User: The target is an SH3b domain-containing protein from Altererythrobacter, possibly just one domain of it, and the starting design is a 79-residue minibinder.

Target: MRMRWLLSILVITIGLGAFTPTSAQDSEVPYWASIASPEVRMRVGPSRDFPIEWVYKRRGLPIRVVRVQESWRLVEDPEGTRGWMASSLLSRERTALVIGEGLVALRDGASEQASLKWNVEPGVVGKLGACNSGWCEFDVEGRTGWVPEVRLWGTGAP

Starting design: MKKGVLYMAESEKANIYLYISKDNKIFLSVIYYDGTKKSVLGHLKQVKDYIDEEDSDEKQAEKIIKFYFGEDLPVEEIN

In silico complex, binder last:
């Protein structure tokens, strides 16, 4: 009869320690992404109830994701502007933006001695391939070749 | 009060985001870890007597969050 008092005390303590909220932004960020929609709104906070700060009309623009909140991403653009975008309008597809002054050669090999295939203007976006020894594979609308990594934004560690 | 920046506070159940616009609007969202959301659109005049303008910007943000959410939580400026 006295043992029944001990069993009723132990039942309550099991459930309180099992729920551990984890901030996903600190465990998975930063990472490279790109804009997947022809138009995306950048907001000042991670919901549709926050004001719009900018409207981007740059499908394929590379961005750095630096925080995650549910379906929202705090992103940084090539100019260092930060704001929140809906994750459904973003892609993990790697792209890069041509930066710097003047035309850059898209070459048939990862060398300054390799033959020129195409000239590319600053501000052009392309699909980013492998980078090795200061050169990256780059694809501008099916025109492929190698570009100096220093002429690209969206490469290296995020 | 610093305006035009995003504050975040973390509780056991939710992340709370606070933004004060230049025209003194309060945008606050409580984003629960189960994915549900509650949002408030307010104005600084509604909390004027609850906050102290001589406090730090972070302390003022913490008091605004406490006014709407009911918990005293430290804040982080997000950028």
């Amino acid at each position: 009869m006295r043992m029944r008092w001990l069993l009723s005390i132990l039942v309550i303590t099991i459930g309180l320690g099992a729920f551990t909220p984890t901030s996903a932004q600190d465990s998975e960020v930063p990472y490279w992404a790109s804009i997947a929609s022809p138009e995306v709104r950048m907001r000042v906070g991670p919901s549709r109830d926050f004001p719009i700060e900018w409207v981007y009309k740059r499908r394929g623009l590379p961005i750095r994701v630096v925080r995650v909140q549910e379906s929202w991403r705090l992103v940084e653009d090539p100019e260092g502007t930060r704001g929140w975008m809906a994750s459904s309008l973003l892609s993990r597809e790697r792209t890069a933006l041509v930066i710097g002054e003047g035309l850059v050669a898209l070459r048939d090999g990862a060398s300054e001695q390799a033959s020129l295939k195409w000239n590319v203007e600053p501000g052009v976006v392309g699909k980013l391939g492998a980078c090795n020894s200061g050169w990256c594979e780059f694809d501008v609308e099916g025109r492929t070749g190698w570009v100096p990594e220093v002429r690209l934004w969206g490469t290296g560690a995020p | 009060m610093k305006k035009g920046v995003l504050y975040m506070a973390e509780s056991e159940k939710a992340n709370i985001y606070l933004y004060i616009s230049k025209d003194n609007k309060i945008f606050l969202s409580v984003i629960y870890y189960d994915g549900t959301k509650k949002s408030v659109l307010g104005h600084l005049k509604q909390v004027k007597d609850y906050i102290d303008e001589e406090d730090s910007d972070e302390k003022q943000a913490e008091k605004i969050i406490k006014f709407y959410f009911g918990e005293d939580l430290p804040v982080e400026e997000i950028n």

How does the binder sit?

Model: Its strands lie across a target loop running from Val44 to Pro51. Binder Leu6, Tyr17, Tyr19, Phe27 and Ser29 gather around target Phe50, while binder Lys37 and Glu76 form salt bridges with target Asp49 and Arg67. All structures here are computed, and each effect on binding reflects a model's assessment of the interface, not a measurement.

User: What happens with Ile31Val and Lys37Leu together? In strand 3, Ile31 touches target Pro46 and Gln69; in strand 4, Lys37 pairs with Asp49.

Model: The candidate scores below the starting design. Val31 keeps only Gln69, and Leu37 trades the salt bridge for contact with target Ser47. Either loss could be responsible.

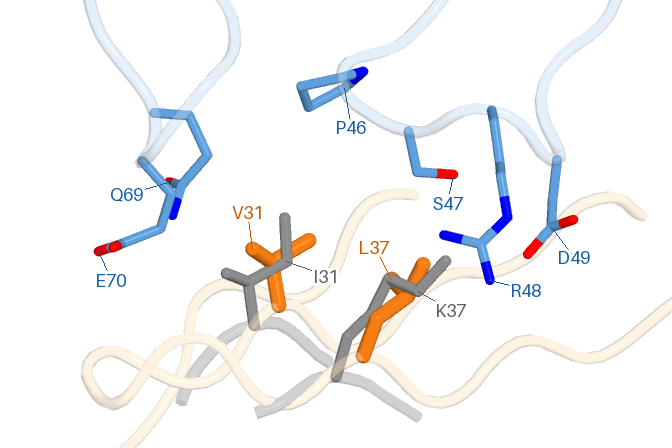
Ile31Val and Lys37Leu near target Pro46, Ser47, Asp49 and Gln69, with old side chains gray, new ones orange and target residues blue. Here and below, any dashes link polar atoms that lie close in one sampled model; the description keeps to bonds found in a majority of the models.

User: And Glu76Ser, at the loop residue paired with target Arg67?

Model: It is predicted to impair binding. Short, neutral Ser76 makes no lasting contact with the target, suggesting that the charge pair matters.

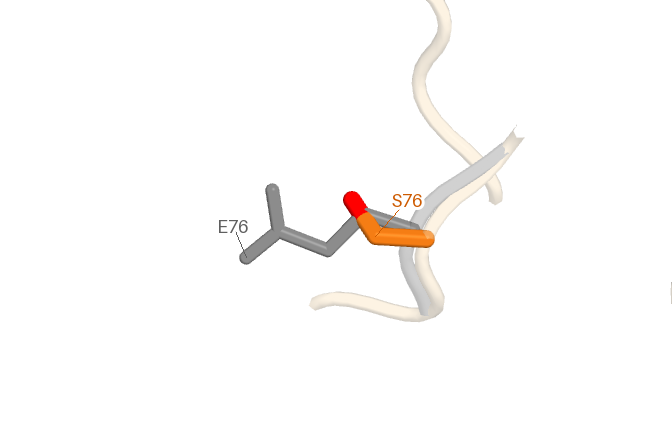
Glu76Ser, with the old binder laid onto the new pose and no target residue close enough to draw.

User: What about Glu10Asp with Asn15Glu? Glu10, in strand 1, has no regular target contact; Asn15, in strand 2, hydrogen-bonds to target Gln69.

Model: This pair scores below the parent sequence, the best design so far. Asp10 stays uninvolved, Glu15 only grazes Gln69, and binder Tyr17 loses its own hydrogen bond to Gln69. That disruption may contribute, though neither mutation is isolated.

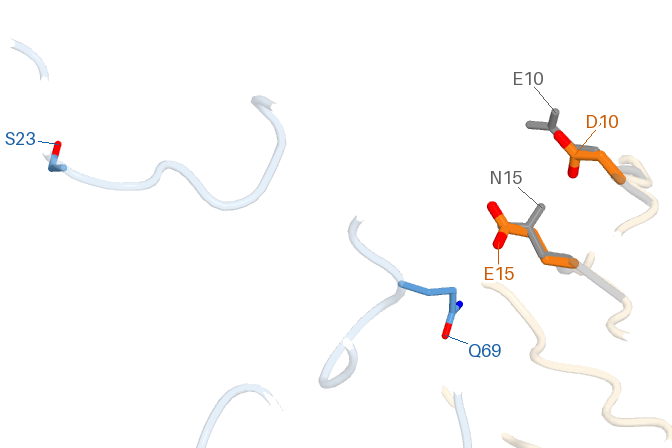
Asn15Glu and Glu10Asp, with target Ser23 and Gln69.

User: Suppose Gly35Ser accompanies Glu76Val. Gly35, in strand 4, just brushes target Glu70, and Glu76 pairs with Arg67.

Model: The candidate scores far below the parent sequence. It cannot be placed reliably on the target, so its contacts are unknown. Valine cannot form the salt bridge, but the glycine replacement may also matter.

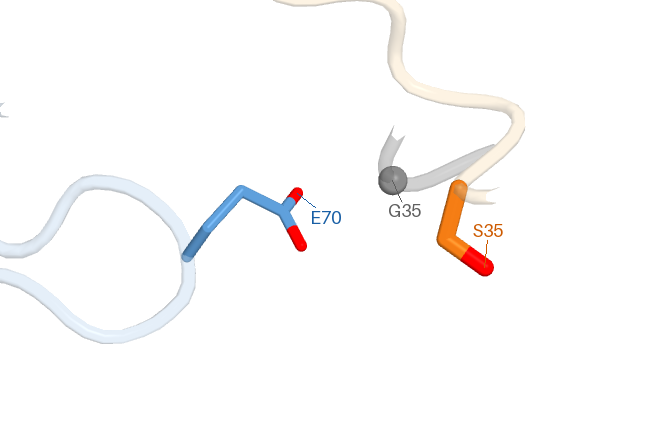
Gly35Ser beside target Glu70, with the variant laid onto the earlier design's pose.

User: In strand 3, Ser29 hydrogen-bonds to target Ser47 and touches Phe50. What does Ser29Val do?

Model: It is predicted to improve binding and is carried forward. Val29 rests against both residues, and a nonpolar side chain beside the Phe50 ring probably outweighs the lost hydrogen bond. Nearby, binder Asn15 switches its hydrogen bond from Gln69 to Glu70, and Tyr17 also bonds to Glu70.

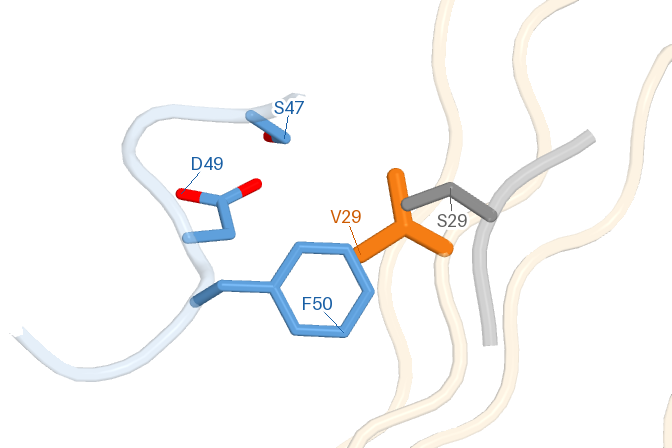
Ser29Val with target Ser47, Asp49 and Phe50.

User: Ser39, in strand 4, hydrogen-bonds to target Asp49. How does Ser39Lys fare?

Model: It scores below the parent sequence. Lys39 forms a salt bridge with Asp49, but the binder's hydrogen bonds to Glu70 disappear. Since binder Lys37 already pairs with Asp49, another positive charge may add little.

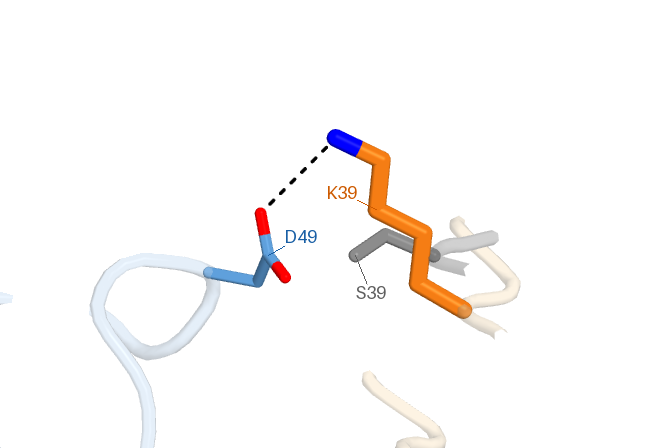
Ser39Lys beside target Asp49.

User: And Tyr17Asp? This strand 2 tyrosine touches target Pro46 and Phe50 and hydrogen-bonds to Gln69 and Glu70.

Model: The mutation is predicted to impair binding severely. Asp17 still meets Pro46 and Phe50 and bonds to Gln69, but loses Glu70. A small, charged group is probably a poor substitute for a ring against this nonpolar surface.

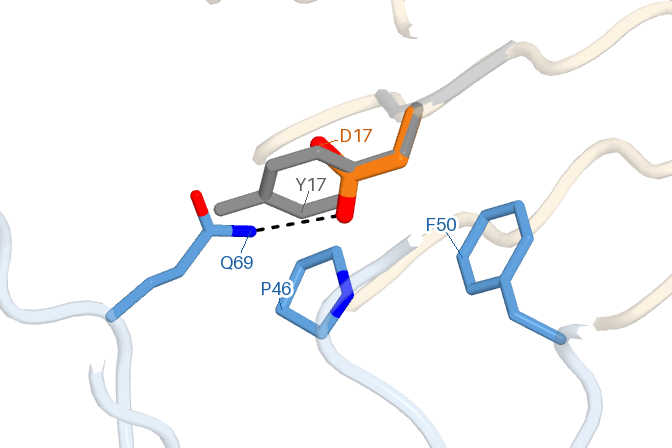
Tyr17Asp with target Pro46, Phe50 and Gln69, the old binder laid onto the new pose.

User: Ile31 now touches only target Glu70. What about Ile31Phe?

Model: This candidate scores above the parent sequence and replaces it. Phe31 spans Pro46, Gln69 and Glu70, so the broad ring seems to fill the space better. Binder Tyr17 also reaches target Trp84, Lys37 gains a hydrogen bond to Ser47, and Asn15 returns to Gln69, although the hydrogen bonds to Glu70 go.

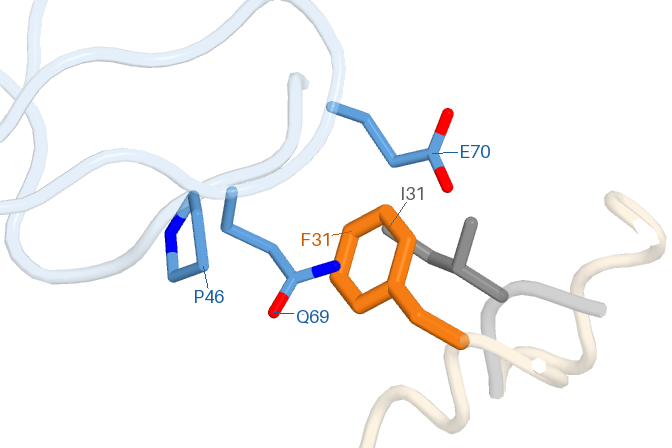
Ile31Phe with target Pro46, Gln69 and Glu70.

User: What if that ring, spanning Pro46, Gln69 and Glu70, is changed by Phe31Met?

Model: The result falls far below the parent sequence. Met31 retains only Glu70, and binder Tyr17 loses target Trp84. A flexible nonpolar chain apparently cannot stand in for the flat ring.

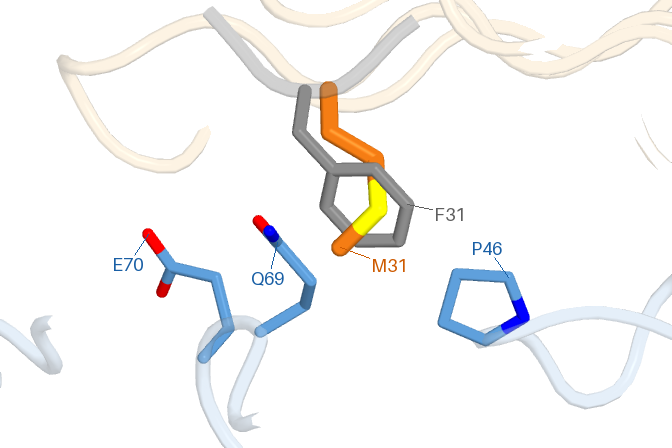
Phe31Met with target Pro46, Gln69 and Glu70.

User: How about Tyr17His? The tyrosine now touches target Pro46, Phe50 and Trp84 and hydrogen-bonds to Gln69.

Model: Histidine is predicted to impair binding. It keeps contact with Pro46, Phe50 and Gln69 but loses Trp84 and the hydrogen bond. The smaller ring probably lacks tyrosine's reach.

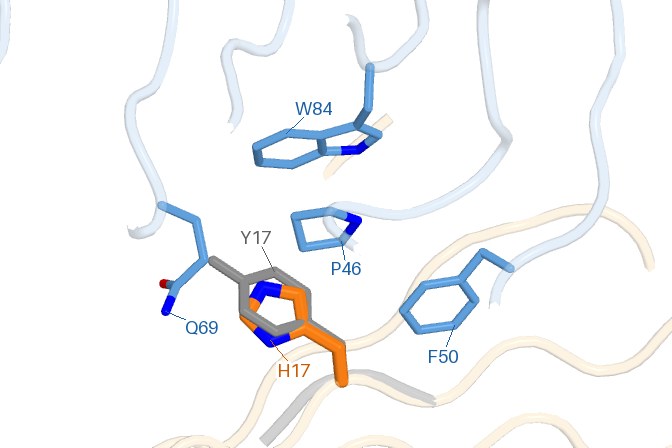
Tyr17His with target Pro46, Phe50, Gln69 and Trp84.

User: Ile78, in a loop, leans on target Arg67. What comes of Ile78Trp?

Model: It scores below the parent sequence. Trp78 adds contact with target Trp84, but the salt bridge between binder Glu76 and Arg67 is lost. The extra bulk may cost more than it contributes.

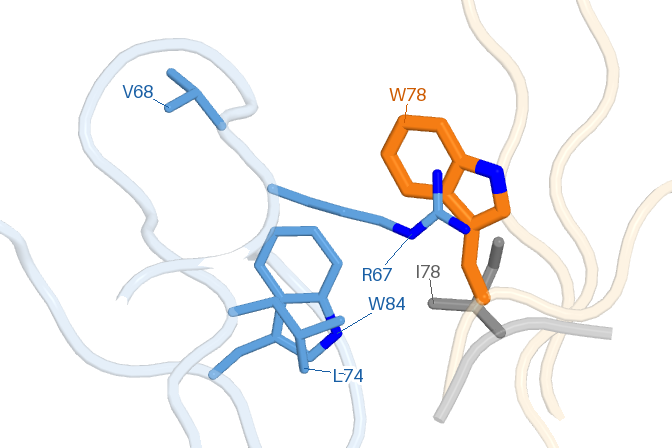
Ile78Trp with target Arg67, Val68, Leu74 and Trp84.

User: And Phe27Tyr with Val30Ile, both in strand 3? Phe27 lies against target Phe50 and Pro51, while Val30 has no consistent target contact.

Model: Together they are predicted to improve binding, and both enter the parent sequence. Tyr27 keeps the same partners and Ile30 gains none, so the contacts neither explain the gain nor show which mutation supplies it.

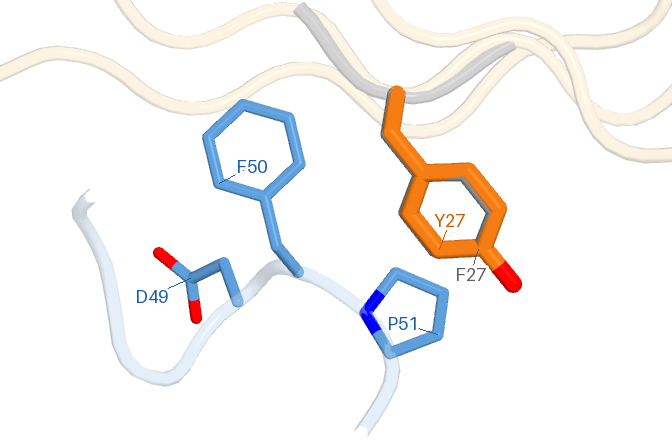
Phe27Tyr with target Asp49, Phe50 and Pro51.

User: What about Tyr17Ile with Ser39Arg? Tyr17 meets target Pro46, Phe50, Gln69 and Trp84, and Ser39 bonds to Asp49.

Model: The candidate scores far below the parent sequence. Ile17 loses Gln69 and Trp84, Arg39 forms a salt bridge with Asp49, and binder Phe31 slips off Pro46. Both positions fare worse when changed alone to other residues, so both may contribute.

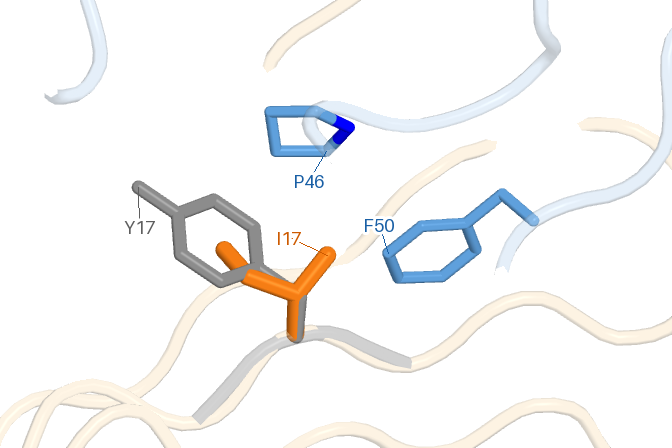
Tyr17Ile with target Pro46 and Phe50, the old binder laid onto the new pose.

User: Asn15 hydrogen-bonds to target Gln69, and Leu41, in strand 4, has no stable target contact. What do Asn15Ser and Leu41Lys do?

Model: Predicted binding is about the same, and the parent sequence stays. Ser15 only skims Gln69, as Lys41 does target Asp49. The Asn15 hydrogen bond looks dispensable, unless the mutations offset each other.

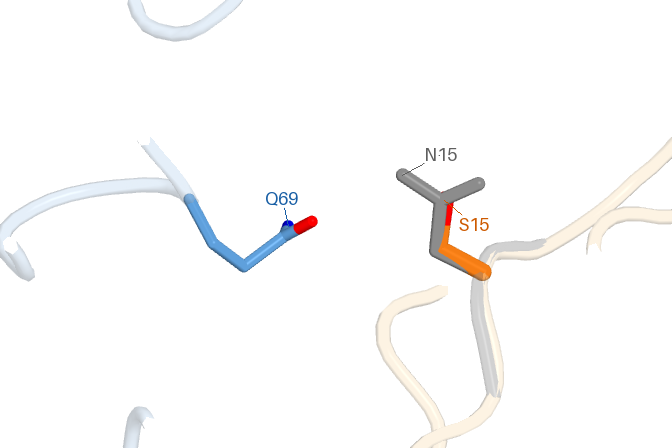
Asn15Ser beside target Gln69, with the old binder laid onto the new pose.

User: Leu6, in a loop, nestles against target Gly45, Phe50 and Trp84. How does Leu6Asn compare?

Model: It is predicted to impair binding sharply. Asn6 gives up those contacts for a hydrogen bond to the backbone of target Val44. That probably cannot repay the loss of nonpolar packing against the aromatic rings.

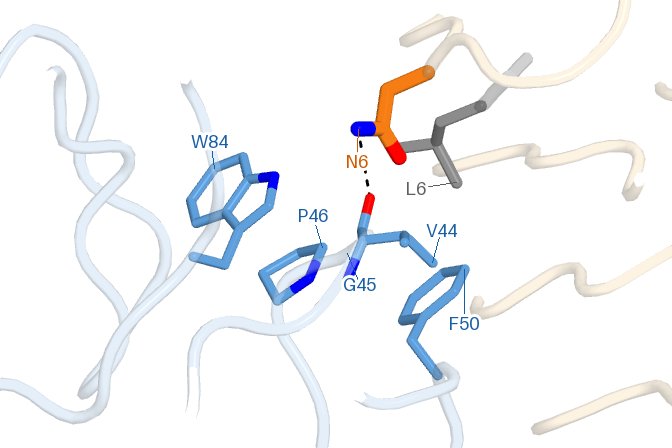
Leu6Asn with target Val44, Gly45, Pro46, Phe50 and Trp84.

User: And Tyr33Lys, at a loop residue with no persistent target contact?

Model: It scores about level with the parent sequence and is not kept. Lys33 does not engage the target either, which likely explains the tolerance.

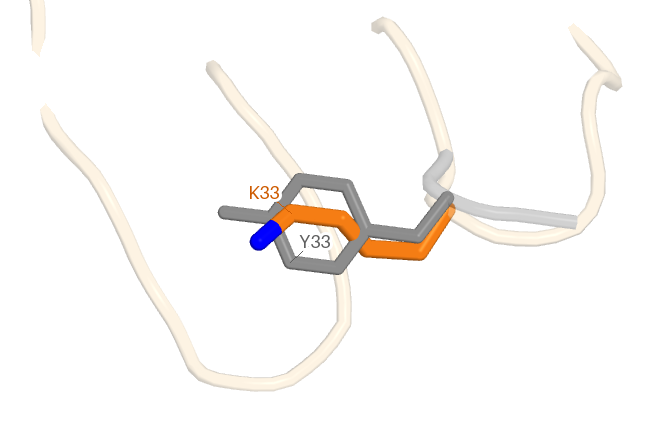
Tyr33Lys, with no target residue close enough to draw.

User: In strand 2, Tyr19 covers target Val44, Phe50 and Pro51. What does Tyr19Val do?

Model: The candidate scores below the parent sequence. Val19 keeps Val44 and Phe50 but misses Pro51, suggesting that it is too short to cover this patch.

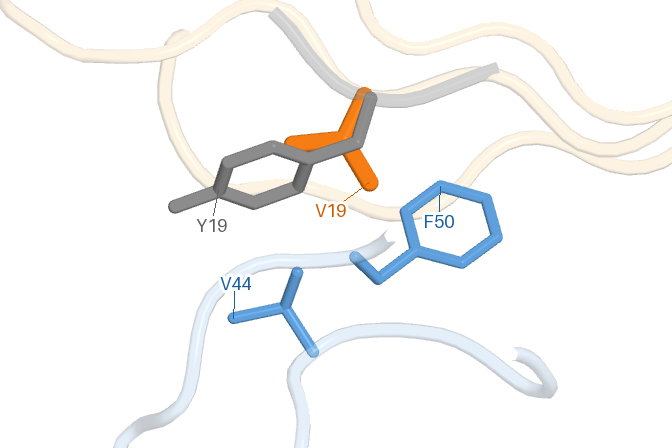
Tyr19Val with target Val44 and Phe50, the old binder laid onto the new pose.

User: Which design is best overall?

Model: The one carrying Phe27Tyr, Ser29Val, Val30Ile and Ile31Phe, all in strand 3. It scores far above the start, with a confidently predicted interface.

Final design: MKKGVLYMAESEKANIYLYISKDNKIYLVIFYYDGTKKSVLGHLKQVKDYIDEEDSDEKQAEKIIKFYFGEDLPVEEIN

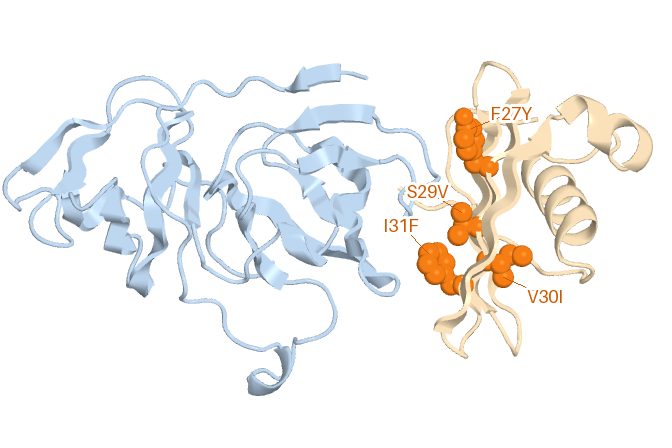
The whole final complex, with the target pale blue, the binder pale orange and side chains that differ from the start as orange spheres.

User: What does this target want from a binder?

Model: The predictions favor nonpolar and aromatic coverage of target Phe50 and its neighbors Pro46, Pro51 and Trp84. On the binder, that means leucine at 6, valine at 29 and large rings at 17, 19, 27 and 31. Tyr17 combines packing with a hydrogen bond to target Gln69, and Phe31 covers the stretch from Pro46 to Glu70. Tyr27 and Ile30 are supported only as a pair.

Around this core, they favor binder Glu76 paired with target Arg67, Ile78 alongside, and Ser39 bonded to target Asp49. Binder Lys37 also pairs with Asp49, though it is never changed alone.

They disfavor a polar replacement for Leu6, smaller side chains at 17 or 19, methionine at 31, long positive side chains at 39, tryptophan at 78 and loss of the charge at 76. An added salt bridge or contact is not enough if it disturbs the surrounding fit.